# A nanobody against the leucine and proline face of a bacterial monooxygenase

The target is an antibiotic biosynthesis monooxygenase from bacteria, and the site on it poses a mixed chemical problem. Leucines and prolines make much of the surface greasy, which rewards burying nonpolar side chains. Right beside them lies a charged, polar stretch, where a buried group without a partner is costly. A binder has to satisfy both at once. All the structures and binding effects described here were computed; none was measured in a laboratory.

Target sequence: MTDNVYWVLVANVNEGKQEALRKLASKFVAQTQSELRALAYEWSFSDDASRLHIYERYTDSEAALAHLAKVGPVLGELLALVTPVRLDCYGRVSDAFRDATKDLPMVYYTQFDGFTR

The binder is a nanobody, a single antibody domain that makes most of its contacts through three loops, CDR1, CDR2 and CDR3. Residues are numbered sequentially along each chain, not by an antibody scheme.

Starting nanobody: QVQLQESGGGLVQAGGSLRLSCAASGRTDIISVMGWFRKAPGKEREFVAAITTRSGRTYYADSVKGRFAFSRDNAKNTVYLQMNSLKPEDTAVYYCVALVWALSITVDEDLYNYWGQGTQVTVSS

Modelled complex:
């Protein structure tokens, strides 16, 4: 059992915005690579590029909060290119993390079985 | 994705009160913040007040703090701004705004995703 915190951001790509979104993703990926405690930061399209998934995994709630502090102010750039669908969060998140994210439409899941290597 | 409908504007004497309403429809599940900006003639648009829709935290501009107060009806996806002790300088068009997928309230108008059409508030001296 890990302290990792991870989520999937799901959004529909606004018509004609796939190239702008690829450029934005390159910017955010490059910025996030300096966060040594970000274990995964993966932007993926559906087969027809109409839907975006962003999978993010952090060593713990503190690392997740540090990332949110960096990207929170600029999330609007993403929202100009996509239409929100849902935000699903996993892990044993801290009270501080829940408080910081309580106004997001985040759904929290607690693992009941399985493993992570 | 989100539509905002304001109501409750009007004409009132200084010292009076009005209550603004803003009803959200559409994808209300993605809304993190609802609030108000206002535009007076000859002035830049300015932040007035906002509330986080899940936790109920409020933030008020200094010029209205203590005179304006939020309330909400979550079943109707509606926020109310009670405006008391109104002054002539409160005269403006008031715009309901919504911010989606946000961690906190911001006063930066450029970040608000959805805007209502505006309602006129006029405070006579």
């Amino acid at each position: 059992m890990t302290d990792n915190v991870y989520w999937v951001l799901v959004a529909n790509v606004n018509e004609g915005k796939q190239e702008a979104l690829r450029k934005l993703a390159s910017k955010f990926v490059a910025q996030t690579q300096s966060e040594l405690r970000a274990l995964a930061y993966e932007w993926s399209f559906s087969d027809d590029a109409s839907r975006l998934h962003i999978y993010e995994r952090y060593t713990d709630s503190e690392a997740a909060l540090a990332h949110l502090a960096k990207v929170g102010p600029v999330l609007g750039e993403l929202l100009a290119l996509v239409t929100p669908v849902r935000l699903d969060c996993y892990g044993r998140v801290s009270d501080a993390f829940r408080d910081a994210t309580k106004d997001l439409p985040m759904v929290y899941y607690t693992q009941f079985d399985g493993f992570t290597r | 994705q989100v539509q905002l409908q304001e109501s409750g504007g009007g004409l009132v004497q200084a010292g009076g009160s009005l209550r603004l309403s803003c009803a959200a429809s559409g994808r209300t599940d993605i809304i993190s913040v609802m609030g108000w900006f206002r535009k007076a003639p000859g002035k830049e648009r300015e932040f007035v007040a906002a509330i986080t829709t899940r936790s109920g935290r409020t933030y008020y501009a200094d010029s209205v703090k203590g005179r304006f107060a939020f309330s909400r009806d979550n079943a109707k996806n509606t926020v109310y701004l009670q405006m008391n002790s109104l002054k002539p300088e409160d005269t403006a068009v008031y715009y309901c705004v919504a911010l989606v997928w946000a961690l906190s309230i911001t006063v930066d108008e450029d970040l608000y995703n959805y805007w209502g059409q505006g309602t006129q508030v006029t405070v006579s001296s």

In the starting model, CDR3 covered the greasy part: W101 lay against target residues L9, L79, P84, R86 and P105, and L103 against L68, T101 and L104. CDR2 handled the polar part, around target residues K102 and D103. CDR1 bridged the two, with I30 on P84 and S32 hydrogen-bonded to the backbone of D103.

## The K102–D103 stretch and the leucine patch

The first mutant carried two neighboring CDR2 substitutions, R54→N and S55→H. R54 had lain along target residues K102, D103, L104 and P105. S55 had touched K102 and hydrogen-bonded to D103 through both its side chain and its backbone. The mutant was far less likely to bind, by the model, and no reliable placement on the target emerged, so new contacts cannot be read. One likely factor is the loss of arginine's positive charge beside D103, though the two changes were not separated.

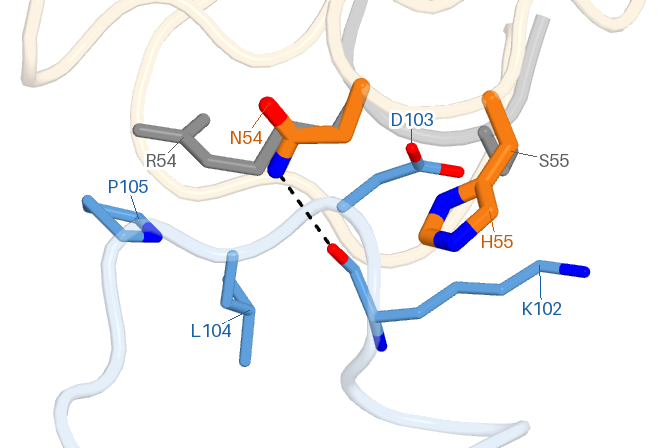
R54→N and S55→H on the binder, with the old side chains in gray, the new ones in orange and target residues K102, D103, L104 and P105 in blue. Here and below, any dashes link polar atoms that lie close in one sampled model; the text follows the consensus of the predictions, so the two can differ.

The next mutant combined D29→F in CDR1 with W101→F in CDR3. D29 had only grazed target residue P105, while W101 covered L9, L79, P84, R86 and P105. This one was expected to be a weaker binder than the baseline. F29 still made only slight contact, now with P84 and P105. F101 kept L9, P84 and P105 and gained L87 and L104, but lost L79 and R86. The smaller ring may have filled the greasy surface less well.

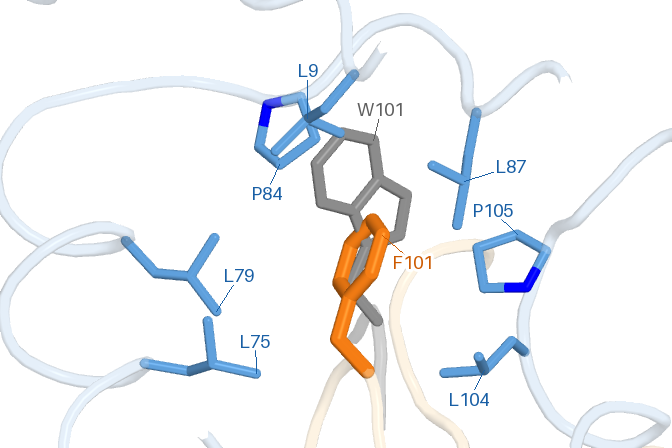
W101→F on the binder, shown with target residues L9, L75, L79, P84, L87, L104 and P105.

Two glycines came next: S55→G in CDR2 and A102→G in CDR3. S55 was the residue bonded to target D103 and resting on K102; A102 made only slight contact with D103 and L104. The pair was predicted to diminish binding severely, and the model could not settle on a pose. Glycine has no side chain with which to replace the serine's hydrogen bond, which probably contributed.

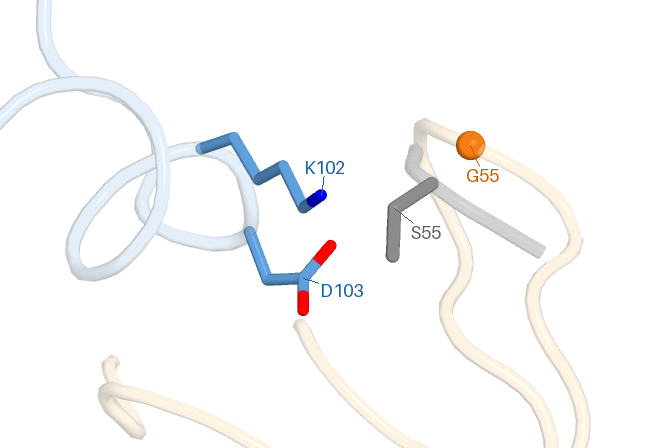
S55→G on the binder, shown with target residues K102 and D103.

## The D103 backbone and the CDR3 leucines

S32→Q in CDR1 was paired with L111→S, late in CDR3. The side chain of S32 had hydrogen-bonded to the backbone of target D103, and L111 had lightly touched P73. By the model, this mutant was far less likely to bind, again without a dependable pose. Glutamine is polar like serine but much longer, so it may not have fitted in the same space.

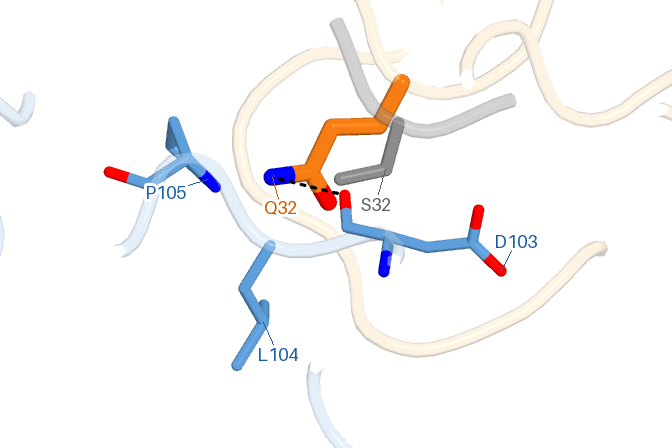
S32→Q on the binder, shown with target residues D103, L104 and P105.

Then came L103→N with L111→F, both in CDR3. L103 had nestled against target residues L68, T101 and L104; L111 made its slight contact with P73. Binding was predicted to diminish. F111 gained fuller contact with P73 and G76, but N103 was left with only glancing contacts to A100, D103 and L104. A polar side chain is a poor match for leucines, and the extra contact at 111 evidently did not make up for the change.

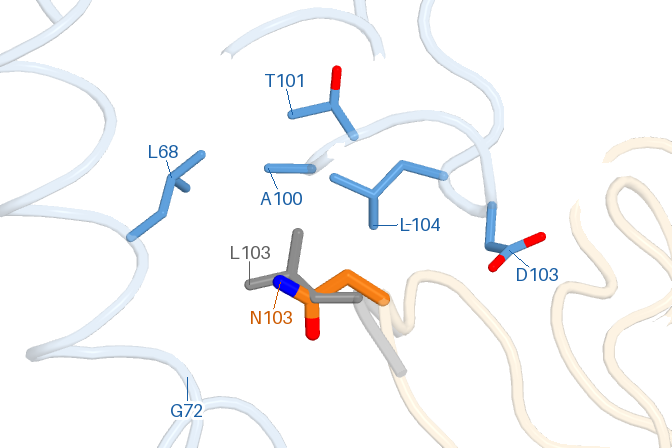
L103→N on the binder, shown with target residues L68, G72, A100, T101, D103 and L104.

The neighboring pair V100→I and W101→M followed. V100 had brushed target residues L79 and P84, and W101 was the broad contact described above. This mutant was expected to be a stronger binder, and it became the new baseline. I100 now rested properly on L79 and P84, while M101 touched L79, P84, L87 and P105. Both new side chains are nonpolar and suit this surface, but the gain cannot be assigned to either one alone.

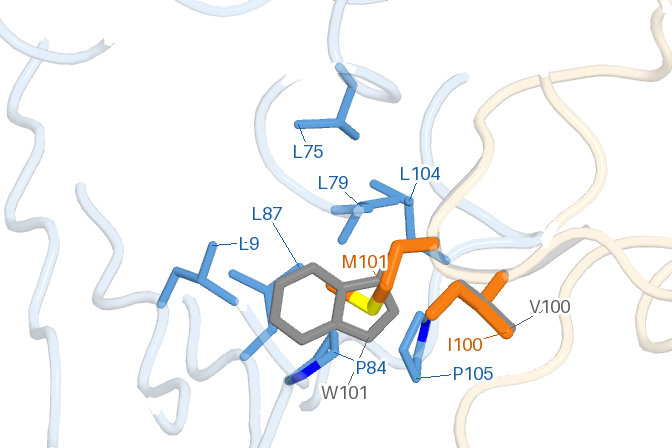
V100→I and W101→M on the binder, shown with target residues L9, L75, L79, P84, L87, L104 and P105.

## The P84 edge and the charged rim

On this new baseline, I30→Q in CDR1 was joined with S55→I in CDR2. I30 lay on target residues P84 and P105; S55 kept its hydrogen bonds to D103. The combination was predicted to diminish binding greatly, with no trustworthy pose. It put a polar group where the target is greasy and a greasy one where it is polar, a plausible double mismatch. The baseline stayed as it was.

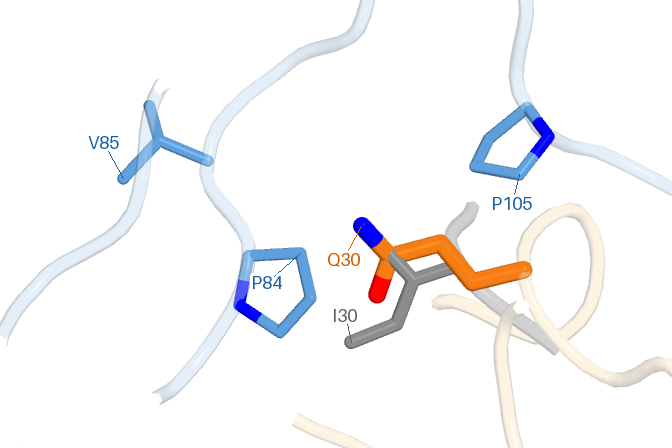
I30→Q on the binder, shown with target residues P84, V85 and P105.

R54→K in CDR2 was tried with N113→G in CDR3. R54 now touched target residues K102, D103, L104 and P105 and also hydrogen-bonded to the backbone of D103. N113 barely reached L79. Predicted binding was essentially unchanged, and the baseline was kept. K54 stayed against K102 and D103 and formed hydrogen bonds around D103 and L104, while G113 made no steady contact. Lysine keeps arginine's positive charge, which may be why the swap was tolerated.

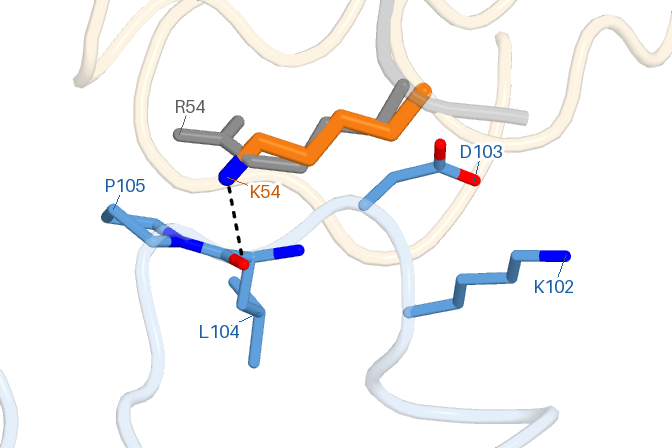
R54→K on the binder, shown with target residues K102, D103, L104 and P105.

## The leucine patch under CDR3

The next CDR3 pair was M101→K and L103→V. M101 touched target residues L79, P84, L87 and P105, and L103 touched L68, T101 and L104. The mutant was far less likely to bind, by the model, and its placement was too uncertain to interpret. Burying lysine's charge among nonpolar residues is the likeliest problem, though the shortened side chain at 103 may have added to it.

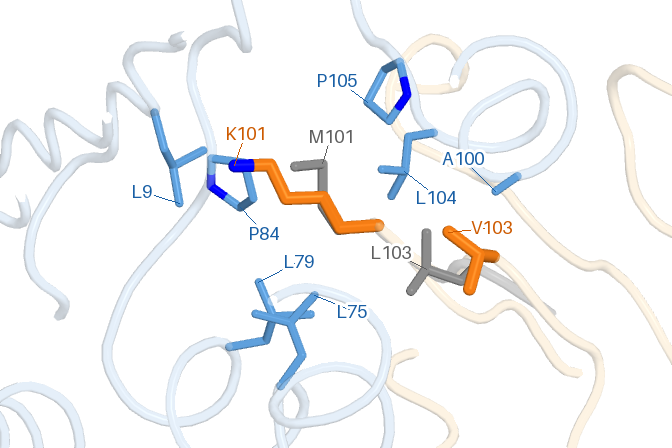
M101→K and L103→V on the binder, laid onto the earlier design's pose, with target residues L9, L75, L79, P84, A100, L104 and P105.

L103→V appeared again, this time beside T52→V in CDR2. T52 rested on target residue D103, and L103 held its place against L68, T101 and L104. A much weaker binder was expected, again with no clear pose. Valine is smaller than leucine at 103 and, at 52, replaces a polar side chain beside an acid; either could have hurt.

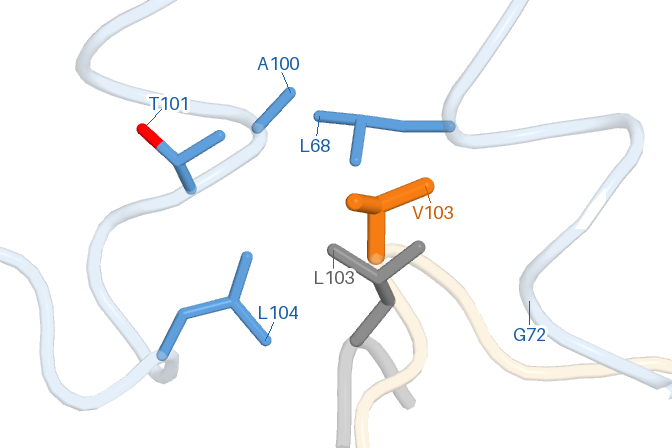
L103→V on the binder, shown with target residues L68, G72, A100, T101 and L104.

L103→I was then combined with L111→P. The contacts at stake were again those of L103 with target residues L68, T101 and L104, and the slight one of L111 with P73. The model saw no real difference from the baseline, which was retained. I103 still covered L68 and L104 but lost T101, and P111 had no steady contact. Isoleucine matches leucine in size and greasiness, which probably explains why so little changed.

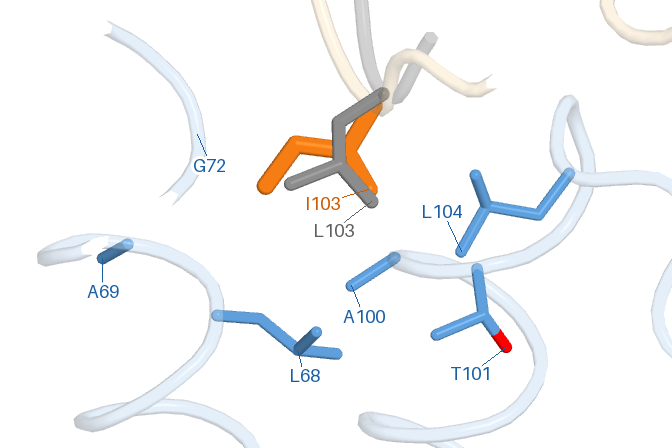
L103→I on the binder, shown with target residues L68, A69, G72, A100, T101 and L104.

## CDR1 between P84 and D103

I30→M and S32→T changed two nearby CDR1 positions. I30 sat on target residues P84 and P105, and S32 was hydrogen-bonded to the backbone of D103. The mutant was predicted to diminish binding greatly, yet its pose could be read. M30 kept both prolines and added V85. T32 touched D103 but no longer formed the hydrogen bond, and binder residue R27 lost its bond to the V85 backbone. Those losses point the right way, but do not fully explain so large a drop.

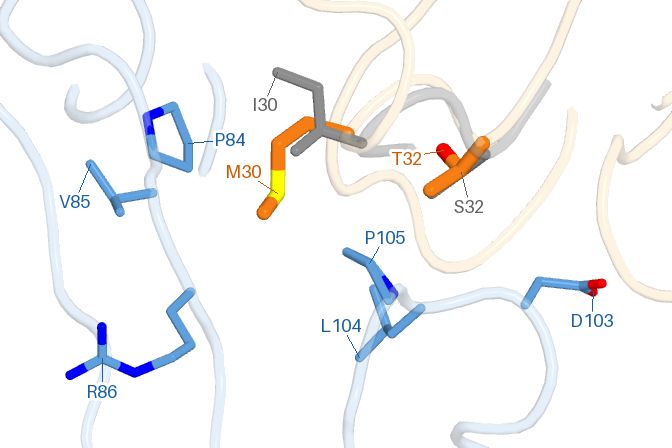
I30→M and S32→T on the binder, shown with target residues P84, V85, R86, D103, L104 and P105.

The same two positions then took I30→F and S32→N, replacing the same contacts with target residues P84, P105 and D103. Again, a far weaker binder was expected. F30 nonetheless covered P84, V85 and P105, and N32 both touched D103 and kept the hydrogen bond to its backbone. R27 again lost its bond to V85. The visible contacts do not account for this result.

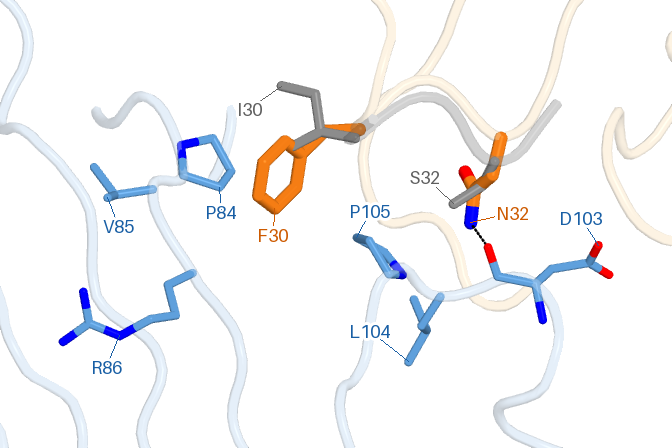
I30→F and S32→N on the binder, shown with target residues P84, V85, R86, D103, L104 and P105.

## CDR2 over K102 and D103

R54→V and S55→N altered adjacent CDR2 residues. R54 spanned target residues K102 through P105 with a hydrogen bond to the D103 backbone, and S55 bonded to D103 next to it. By the model, the mutant was far less likely to bind, and no firm pose was found. Valine gives up arginine's charge and reach; asparagine remains polar but is bulkier than serine.

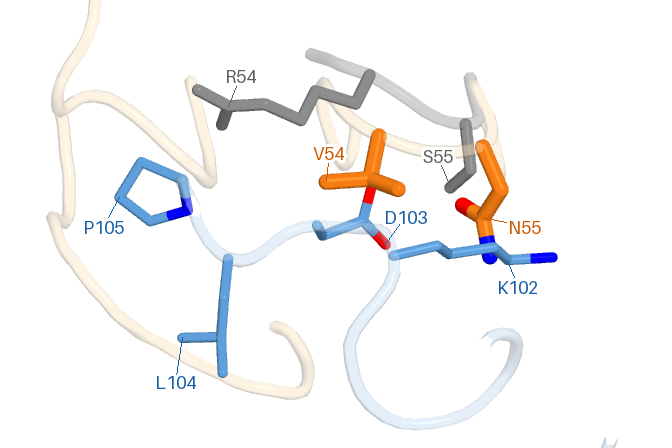
R54→V and S55→N on the binder, laid onto the earlier design's pose, with target residues K102, D103, L104 and P105.

S32→N returned, now with T52→D. Both original residues faced target D103, S32 through a hydrogen bond to its backbone and T52 by direct contact. The pair was predicted to diminish binding sharply, leaving no settled interface to examine. An aspartate at 52 would put two negative charges close together, a likely source of repulsion.

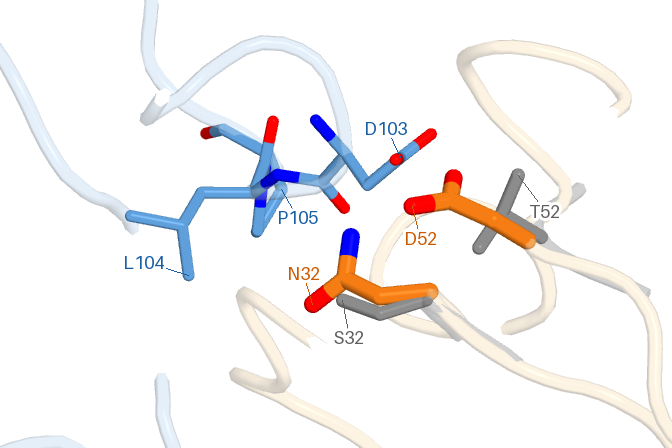
S32→N and T52→D on the binder, laid onto the earlier design's pose, with target residues D103, L104 and P105.

T52→K and R54→M moved the positive charge from one CDR2 position to another. T52 touched target residue D103; R54 covered K102, D103, L104 and P105. The result was expected to be a much weaker binder, without a confident placement. A positive charge near D103 was evidently not enough by itself; its position, or lysine's greater size at 52, may matter.

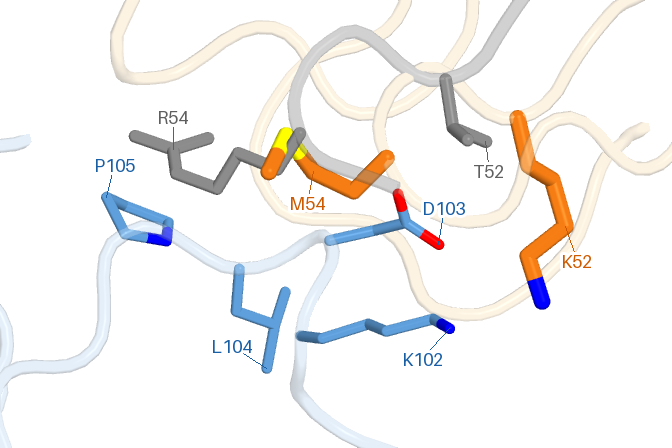
T52→K and R54→M on the binder, shown with target residues K102, D103, L104 and P105.

## CDR1 along the P84–P105 edge

D29→Y and I30→F placed two aromatic residues side by side in CDR1. D29 had barely met target residue P105, and I30 rested on P84 and P105. This mutant was more likely to bind, by the model, and replaced the baseline. Y29 now lay against P105, and F30 against P84, V85 and P105. T52 also gained a hydrogen bond to D103, and Q1 one to T83. Aromatic rings suit a proline-rich edge, a probable reason for the gain, although the two substitutions were not tested apart.

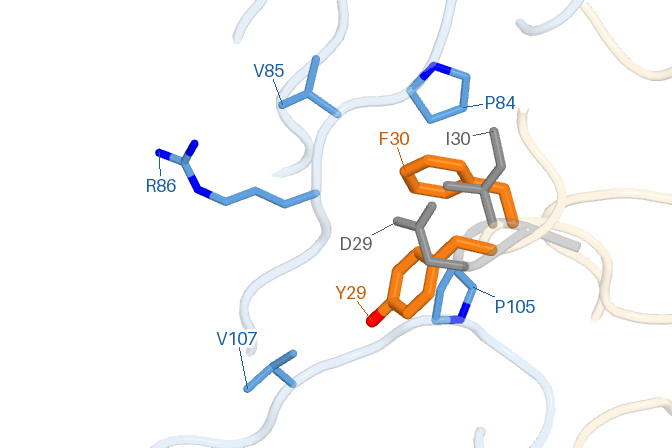
D29→Y and I30→F on the binder, shown with target residues P84, V85, R86, P105 and V107.

On that baseline, S32→L in CDR1 was combined with R54→S in CDR2. S32 still hydrogen-bonded to the D103 backbone of the target, and R54 covered D103, L104 and P105. Binding was predicted to fall steeply, and the pose was lost. Leucine cannot make the serine's hydrogen bond, and serine lacks arginine's charge and length, so either change could have contributed.

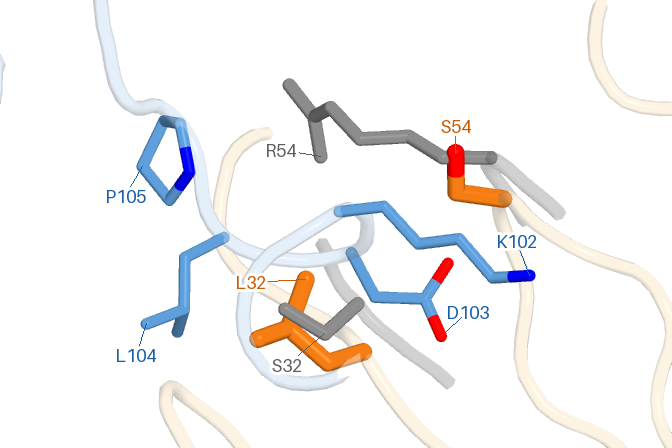
S32→L and R54→S on the binder, shown with target residues K102, D103, L104 and P105.

## The assembled interface

The best design overall was therefore the mutant carrying V100→I, W101→M, D29→Y and I30→F. It was predicted to bind far better than the starting nanobody, with a confidently modelled interface.

Final nanobody: QVQLQESGGGLVQAGGSLRLSCAASGRTYFISVMGWFRKAPGKEREFVAAITTRSGRTYYADSVKGRFAFSRDNAKNTVYLQMNSLKPEDTAVYYCVALIMALSITVDEDLYNYWGQGTQVTVSS

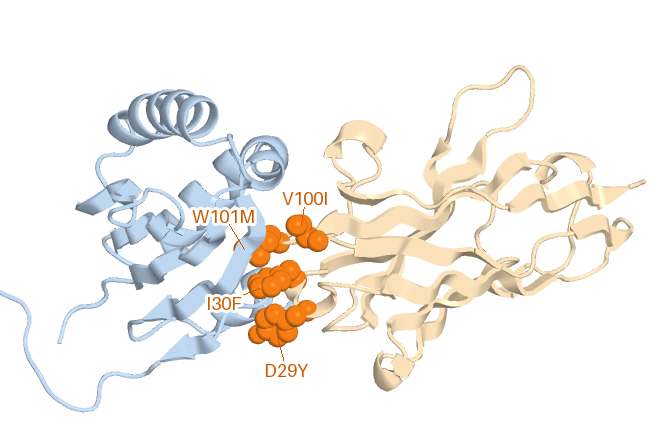
The whole final complex, with the target in pale blue, the binder in pale orange, and the side chains that differ from the start as orange spheres.

## What this target wants from a binder

The predictions favor nonpolar side chains from CDR3 over the target's leucines and prolines. Position 103 wants leucine or the similarly sized isoleucine; asparagine and the smaller valine fared worse, always alongside another change. At 100 and 101, isoleucine and methionine worked as a pair, while mutants with phenylalanine or lysine at 101 did worse.

Along target residues P84 and P105, the predictions favor tyrosine at 29 together with phenylalanine at 30. Phenylalanine at 30 also appeared in a poor mutant with S32→N, so its value depends on its company.

Around K102 and D103, the advice is to conserve. Every mutant that altered S32, T52 or S55 was predicted to be far worse, whether the newcomer was larger, greasier, charged or, at 55, merely glycine. Each had a second substitution, so the blame is shared, but the small polar originals look safest. Position 54 wants a long, positively charged side chain: arginine, or lysine at no apparent cost. Above all, avoid placing charge against the leucine patch, or giving up the small polar residues that face D103.